Fitting an antibody to an acidic helical surface of a WXG100 protein

A surface that mixes carboxylates with hydrophobic side chains makes competing demands on a binder, which must cover the nonpolar patches without leaving buried charges unpaired. The largely helical site considered here, on a WXG100 family type VII secretion target from Gammaproteobacteria, is such a surface, and the binder is an antibody Fv. All structures, and all gains and losses in binding, are computational estimates rather than measurements.

Target sequence: MNKLNNITLTEYDFRQLNLMKETLGAYVENKIPLNVLIDRLRDLLDCLQDVNNEWKEQFYEHWLSLEQVYAVALDRNEPQSQYESYINDSVKGMDSLLGL

Starting Fv: VH: EVQLVESGGGLVQPGGSLRLSCAASGFTLSDYNMHWVRQAPGKGLEWVAEFLQKFGFAYYADSVKGRFTISADTSKNTAYLQMNSLRAEDTAVYYCARDLYSYSSRYGLRYFAYWGQGTLVTVSS VL: DIQMTQSPSSLSASVGDRVTITCRASQSISIFLAWYQQKPGKAPKLLIYSASTLQSGVPSRFSGSRSGTDFTLTISSLQPEDFATYYCQQGFGSPLTFGQGTKVEIK

Folding the sequences together gives this model.
């Protein structure tokens, strides 16, 4: 029985959540850059159908932190490494929420 | 009780400057992302700026970037919007707004749960 | 930028009517849409957030729903105090954007 916050997942949502986990892992392993992580997670979050709104809100908060860091760093012409602690906190939070 | 009170609006000539204040009570200003939203007379709502409490950074709409600056005085629990190089199209009622959730317990969800009453800025010759 | 297109721009209705207002996002915003009510001379009031969650203190006659990028605000039985302008707002992308508003008037 595939569950998230005690809610049984559809097969479709289970597959989407696993894709999100794989995407996050690819970033952690340096296989994709931050902007690709941000874009892919946004699209996958949108595809979730029966996952409850509280979970989506919690995940979105971490995702938004990544998007804001990326945008601020670009606007200021600053290296991503200046914001590494914020990025790592968000990645850790998303990994926890994706505990499949 | 959460309250936001804007002040500092008025009549100003094009190219002039004005500083708006947003006095907060019932919560600690530094615990929340804060926003400014404006509404031209008879028109819709336009987001102007946000202050991202977690990062200590501000974001601005393209229409005001480089001319407007958010700041805060935590000792007075008050946020400010410094408006420079004002143009006729900046004429609007300006609202300050607070996010629904504290960043310290959750990141902001960018929903405006609390608004001030607004302060009118008129830019004309 | 994510554009929010509201329809209709205005409508006339009677007390007791069911009123439906729609908002379409120009791209995906997941559930991250809020609805606001604004009366003349007043600040906007948050009604619904995350597409369908009712804000505290808002009457249960207000509801929100989502189908893809289409969002709907419904007032099940219009009351005299509901004559106002309604705005949607997306909180998903930067910059934050509002719909152009829907004015609900007495018939």
């Amino acid at each position: 029985m595939n569950k998230l916050n005690n809610i049984t997942l559809t097969e479709y949502d289970f597959r989407q959540l696993n894709l999100m986990k794989e995407t996050l892992g690819a970033y952690v392993e340096n296989k994709i850059p931050l902007n690709v992580l941000i874009d892919r997670l946004r699209d996958l979050l949108d595809c979730l159908q029966d996952v409850n709104n509280e979970w989506k809100e919690q995940f979105y908060e971490h995702w938004l932190s990544l998007e804001q860091v990326y945008a601020v760093a670009l606007d200021r012409n600053e290296p991503q490494s200046q914001y590494e602690s914020y990025i790592n906190d968000s990645v850790k939070g998303m990994d926890s929420l994706l505990g499949l | 009780e959460v309250q936001l009170v804007e002040s500092g609006g008025g009549l100003v000539q094009p190219g002039g400057s004005l500083r708006l204040s947003c006095a907060a009570s019932g919560f600690t200003l530094s615990d929340y992302n804060m926003h400014w939203v404006r509404q031209a007379p008879g028109k819709g709502l336009e987001w102007v700026a946000e202050f991202l409490q977690k990062f200590g950074f501000a974001y601005y709409a393209d229409s005001v970037k480089g001319r407007f600056t958010i700041s805060a005085d935590t000792s007075k629990n008050t946020a400010y919007l410094q408006m420079n190089s004002l143009r006729a199209e900046d004429t609007a009622v300006y609202y300050c707004a607070r996010d629904l959730y504290s960043y310290s317990s959750r990141y902001g969800l960018r929903y405006f749960a609390y608004w001030g009453q607004g302060t009118l800025v008129t830019v004309s010759s | 930028d994510i554009q929010m297109t509201q329809s209709p721009s205005s409508l006339s209705a009677s007390v007791g009517d069911r009123v439906t207002i729609t908002c379409r996002a120009s791209q995906s915003i997941s559930i991250f849409l809020a609805w606001y009510q604004q009366k003349p001379g007043k600040a906007p009031k948050l009604l619904i957030y995350s597409a369908s969650t009712l804000q505290s203190g808002v009457p249960s006659r207000f509801s929100g729903s989502r189908s893809g990028t289409d969002f709907t605000l419904t007032i099940s039985s219009l009351q005299p105090e509901d004559f106002a302008t309604y705005y949607c707002q997306q909180g998903f992308g930067s910059p934050l954007t509002f719909g152009q508003g829907t004015k609900v008037e007495i018939k």

Antibody residues carry the prefix H: or L: for the heavy or light chain, and target residues carry none. Numbering is sequential along each chain and follows no antibody convention. Each mutant is built on the template, the best design so far, and is compared with it.

The first substitution is H:L109R, in CDR-H3, where the leucine lies against Glu57, Tyr60 and Glu61 of the target. When evaluated, it is predicted to hurt binding. The mutant cannot be placed reliably on the target, so the arginine's contacts are unknown. Nearby glutamates apparently do not guarantee a gain from positive charge.

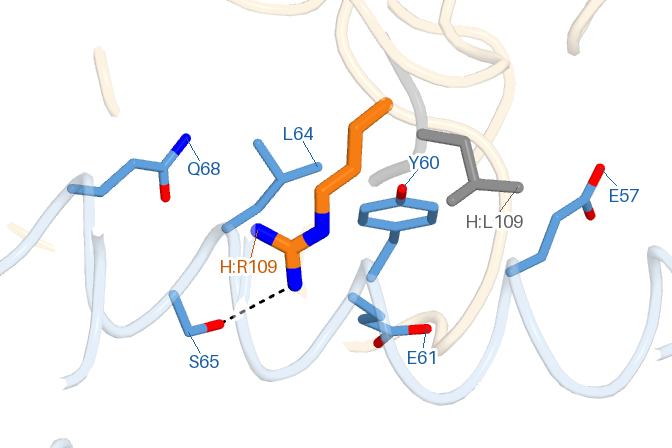
H:L109R near Glu57, Tyr60 and Glu61, with the old side chain in gray, the new one in orange and target residues in blue. These views use one predicted model apiece and draw its polar contacts as dashes; a bond that most other predictions lack is treated as absent in the text.

The double mutant H:R106Y/L:I31S replaces a CDR-H3 arginine that forms salt bridges with Glu57 and Glu61, and a CDR-L1 isoleucine that rests on Asn53 and Lys56. Owing to this pair, the modelled complex weakens greatly. No dependable structure emerges. Lost charge pairing and lost nonpolar surface are both plausible causes, and their shares cannot be separated.

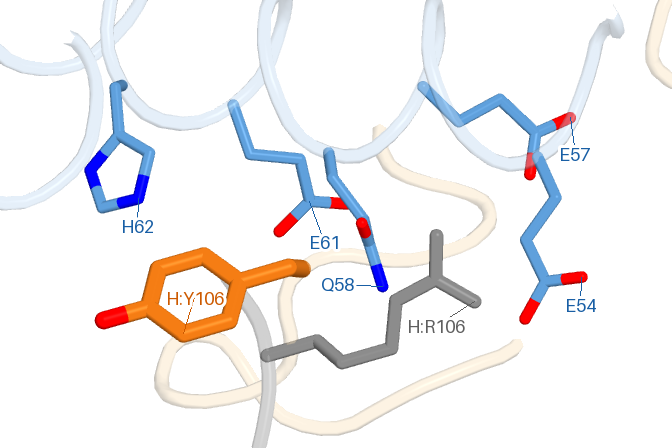
H:R106Y beside target residues Glu57, Glu61 and His62.

L:S28H alters a CDR-L1 serine that sits against Asp46 and hydrogen bonds to it. The computed verdict is worse binding. The histidine's position is uncertain, but its ring may be unable to reproduce the close approach of a small hydroxyl to the carboxylate.

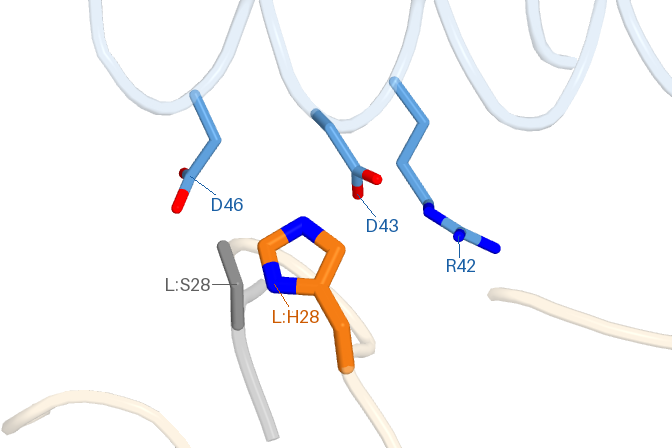
L:S28H with target residues Arg42, Asp43 and Asp46.

In H:F55M/H:R110Y, the outgoing CDR-H2 phenylalanine contacts Ser65, Val69 and Tyr86, while the CDR-H3 arginine leans on Leu64. With these substitutions, the antibody's predicted hold on the target loosens sharply. The new contacts are unresolved. A flexible methionine may fill the space less well than a flat ring, although the tyrosine could equally be responsible.

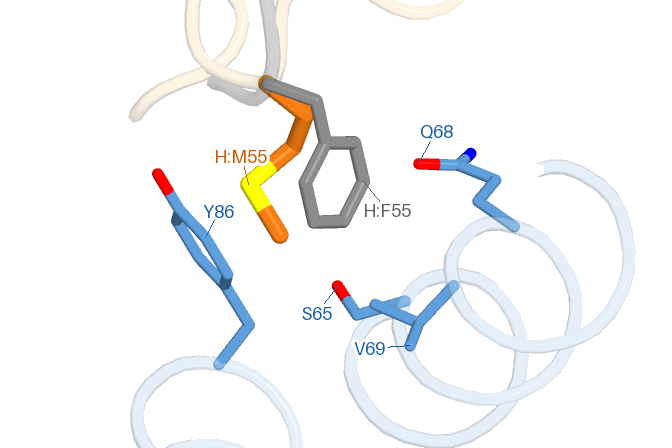
H:F55M among target residues Ser65, Gln68, Val69 and Tyr86.

L:Y49W enlarges a framework tyrosine that only grazes Glu57. The modelled interface after this change is plausibly less stable. No trustworthy arrangement is found for the mutant, and so marginal an original contact does not explain the loss.

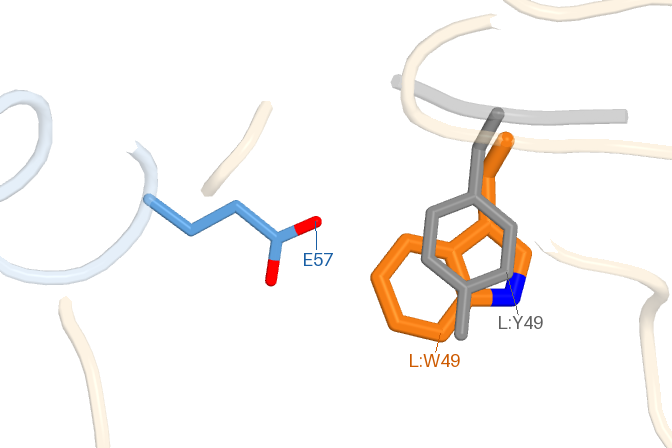
L:Y49W next to target residue Glu57.

L:S28K returns to the serine that hydrogen bonds to Asp46, this time placing a positive charge there. The pairing with the target is computed to be unfavorable. The geometry is too uncertain to say whether a salt bridge forms. Since both histidine and lysine fall short of serine, small size may matter more here than complementary charge.

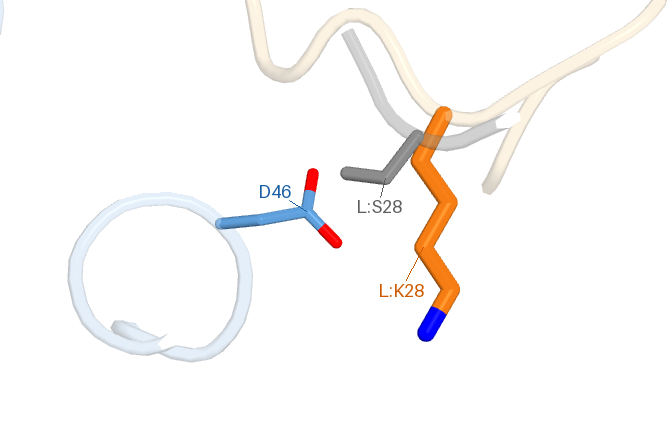
L:S28K next to target residue Asp46.

Further along CDR-L1, L:S30I replaces a serine linked to Asp46 by a hydrogen bond involving the backbone. Evaluation predicts that it harms binding, so the starting design remains the template. There is no reliable structure to inspect, but a branched hydrocarbon may be poorly suited to these charged surroundings.

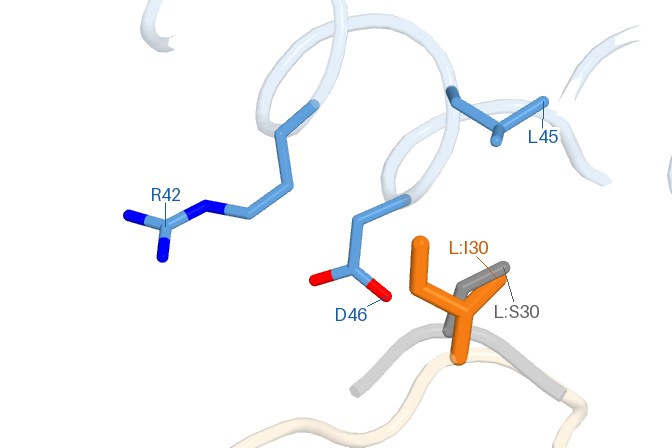
L:S30I with target residues Arg42, Leu45 and Asp46.

L:S30D puts a carboxylate at that same position, beside the serine's partner Asp46. As a result, the complex is predicted to strengthen, and this mutant becomes the template. L:Asp30 lies against Lys56 and forms a salt bridge with it, while L:Ser50 and L:Ser52 gain hydrogen bonds to Asn53. There are costs: the new charge is near Asp46, the salt bridges from L:Arg66 to Asp46 and from H:Lys65 to Asp75 disappear, and H:Phe55 leaves Ser65. Engaging Lys56 and Asn53 seems to outweigh them. Even an acidic surface can accommodate an acid where a local positive charge is available.

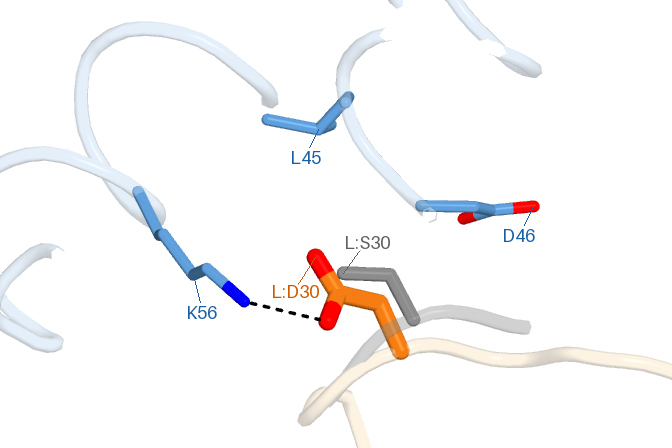
L:S30D with target residues Leu45, Asp46 and Lys56.

H:Y107G removes the side chain of a CDR-H3 tyrosine that contacts Glu61 and His62 and has a backbone hydrogen bond with Glu61. The predicted verdict is greatly improved binding, and the substitution joins L:S30D in the template. The glycine only brushes Glu61 and Leu64, so direct contacts do not account for the gain. The ring may have crowded the helix, or glycine may permit a backbone conformation that suits the loop.

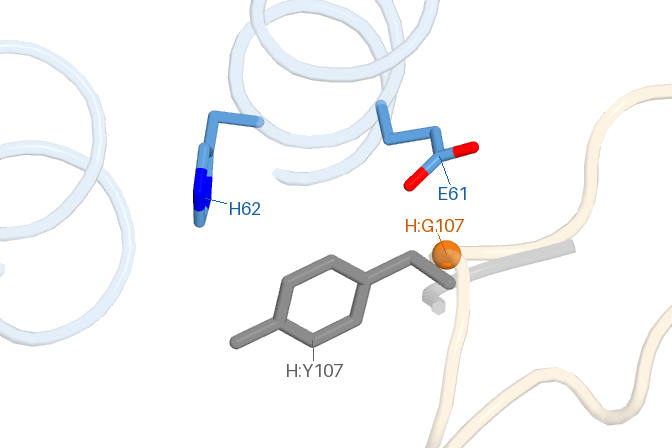
H:Y107G beside target residues Glu61 and His62.

H:L109R is now tried on this template, in which the leucine still rests on Glu57, Tyr60 and Glu61. With the arginine, the computed hold on the target loosens markedly. H:Arg109 keeps only the contact with Tyr60 and finds no salt bridge. Although H:Phe55 picks up Gln68, H:Arg106 loses its packing against Glu61, H:Arg110 its hydrogen bond to Tyr60, and L:Ser50 its packing against Glu57. In this arrangement the arginine probably disturbs its neighbors and sheds water without gaining a charged partner.

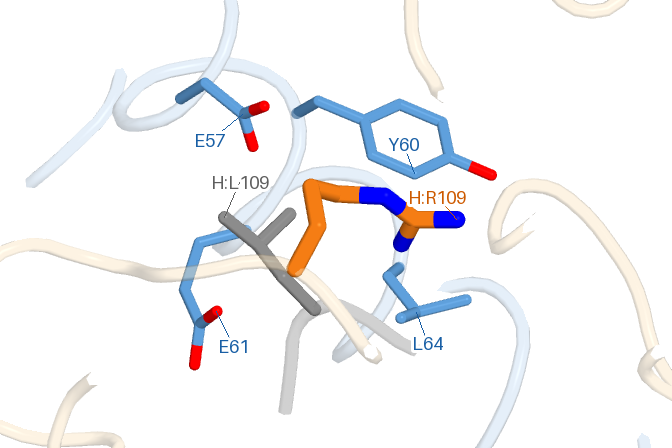
H:L109R with target residues Glu57, Tyr60, Glu61 and Leu64.

L:G91S adds a small side chain to a CDR-L3 glycine whose backbone hydrogen bonds to Tyr60. The resulting interface is predicted to be less stable. The hydrogen bond survives, leaving the decline unexplained by contacts; perhaps the loop prefers the conformational freedom of glycine.

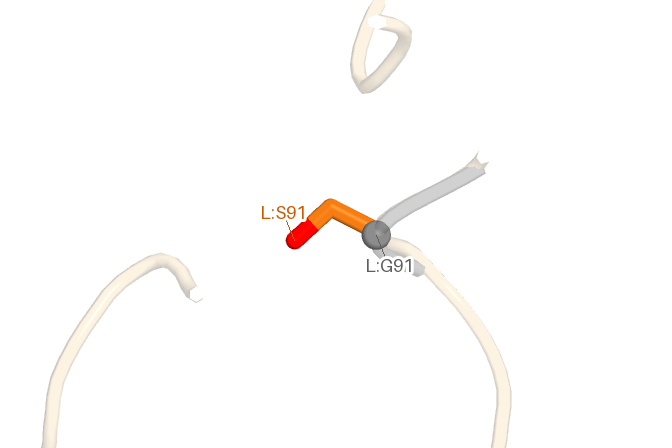
L:G91S, with no target residue close enough to be drawn.

H:R110V/L:D30E shortens the arginine that hydrogen bonds to Tyr60 and touches Leu64, and lengthens the aspartate that pairs with Lys56 near Asp46. The combination is computed to be strongly unfavorable for binding. It yields no credible placement. Valine has no side-chain hydrogen bond donor, and glutamate may misalign the salt bridge, but neither substitution is tested alone.

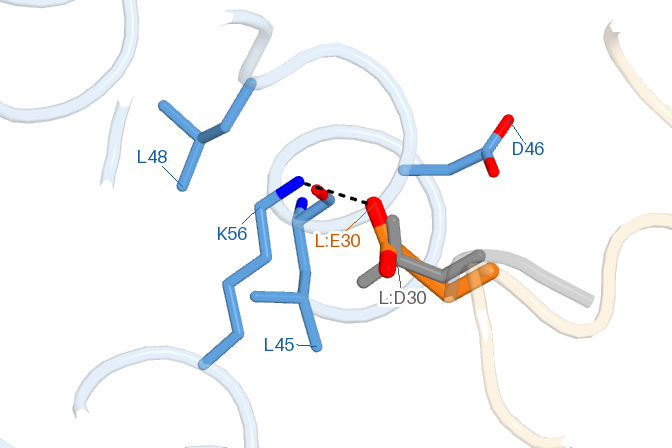
L:D30E with target residues Leu45, Asp46, Leu48 and Lys56.

In CDR-L2, L:S50P replaces a serine that has a backbone hydrogen bond with Asn53 and both touches and hydrogen bonds to Glu57. On evaluation, it is expected to hurt binding severely. Its contacts cannot be assigned with confidence. Proline lacks both a hydroxyl and an amide hydrogen and restricts the backbone, so it probably disrupts this polar network.

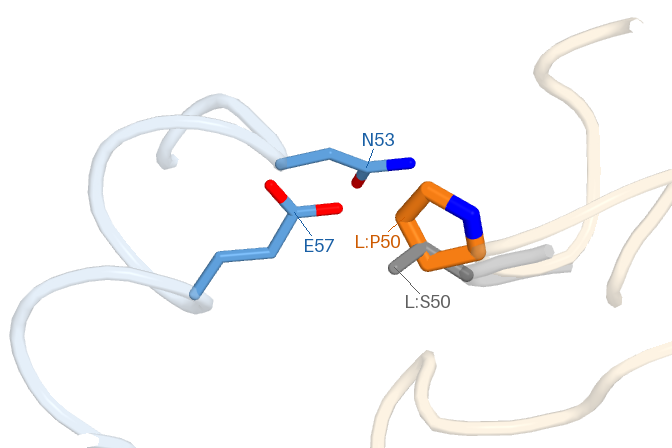
L:S50P laid onto the template's pose, with target residues Asn53 and Glu57.

H:L109R/L:F92W changes the leucine lying on Glu57, Tyr60 and Glu61 together with a CDR-L3 phenylalanine that contacts Arg42 and Tyr60 and has a backbone hydrogen bond with the latter. Owing to the pair, the predicted complex strengthens, and both substitutions enter the template. L:Trp92 keeps the phenylalanine's contacts, extends over Leu45 and Asp46, and adds a backbone hydrogen bond with Arg42. H:Arg109 now forms salt bridges with Glu54 and Glu61 and lies along Glu57. Nearby, H:Gly107 gains backbone hydrogen bonds to Glu61 and Gln68, and H:Arg106 reaches His62 while giving up its salt bridge with Glu57. The hydrogen bonds from L:Ser52 to Asn53 and from L:Gly91 to Tyr60 are also lost.

Because H:L109R alone fares far worse on the same template, the tryptophan makes the difference when the arginine is present. Its larger ring may seat the antibody so that the arginine can reach the glutamates. L:F92W is not tried alone, so whether the arginine adds anything to it is unknown.

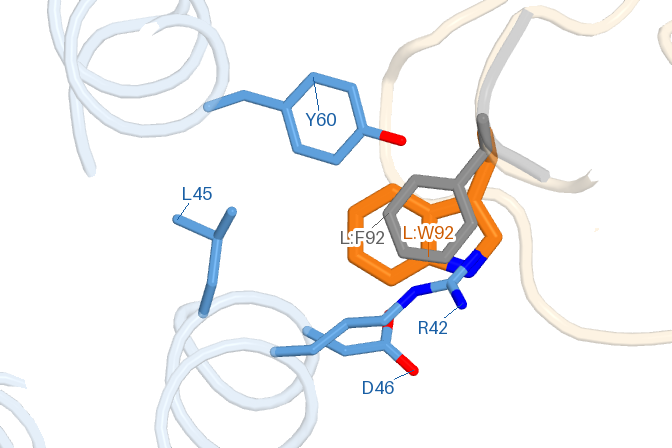
L:F92W among target residues Arg42, Leu45, Asp46 and Tyr60.

H:F55W/L:S50H enlarges a residue in each chain. The phenylalanine by now nestles among Val69, Val72, Tyr83 and Tyr86, with a backbone hydrogen bond to Arg76, and the serine still bonds to Asn53 and Glu57. The computed verdict is much worse binding, and the template stands. The mutant has no well-defined position on the target. Either larger ring could overfill its site, and the loss cannot be assigned to one of them.

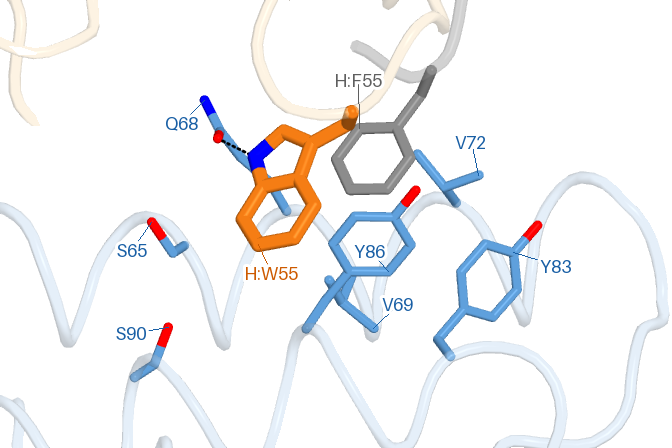
H:F55W among target residues Val69, Val72, Tyr83 and Tyr86.

The best design overall is H:Y107G/H:L109R/L:S30D/L:F92W. It is predicted to bind far better than the starting Fv, and its interface is modelled with confidence.

Final Fv: VH: EVQLVESGGGLVQPGGSLRLSCAASGFTLSDYNMHWVRQAPGKGLEWVAEFLQKFGFAYYADSVKGRFTISADTSKNTAYLQMNSLRAEDTAVYYCARDLYSYSSRGGRRYFAYWGQGTLVTVSS VL: DIQMTQSPSSLSASVGDRVTITCRASQSIDIFLAWYQQKPGKAPKLLIYSASTLQSGVPSRFSGSRSGTDFTLTISSLQPEDFATYYCQQGWGSPLTFGQGTKVEIK

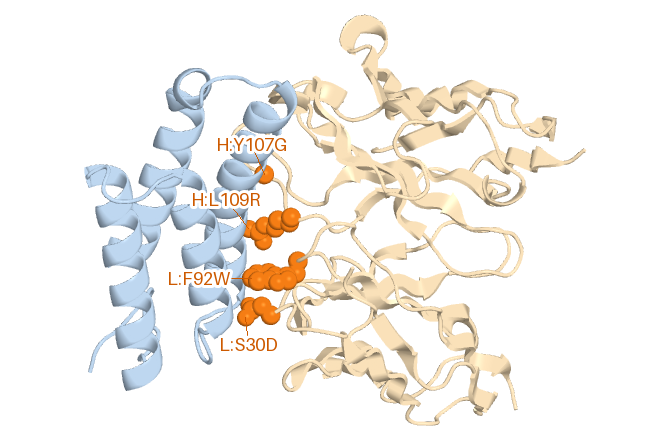
The whole final complex, with the target in pale blue, the antibody in pale orange and the side chains that differ from the start as orange spheres.

The predictions favor a binder that matches this target's charges locally. In CDR-H3, H:Arg106 and H:Arg109 pair with the acidic patch formed by Glu54 and Glu61, H:Arg110 engages Tyr60 and Leu64, and H:Gly107 is much preferred to a tyrosine. H:Arg109 is favored only in company with L:Trp92, whose broad ring spans Arg42, Leu45, Asp46 and Tyr60. Elsewhere in the light chain, short polar side chains are preferred: L:Asp30 for Lys56, L:Ser28 for Asp46, and L:Ser50 for Asn53 and Glu57. The aromatic residues H:Phe55, H:Phe57 and H:Tyr59 cover the nonpolar stretch around Val69, Ala71 and Val72, although no single substitution tests their importance.

The predictions argue against larger residues in place of L:Ser28 or L:Tyr49, isoleucine in place of L:Asp30, proline in place of L:Ser50, and serine in place of L:Gly91. They also caution against adding a positive charge merely because acids are near, since its value appears to depend on whether the rest of the interface positions it to meet them.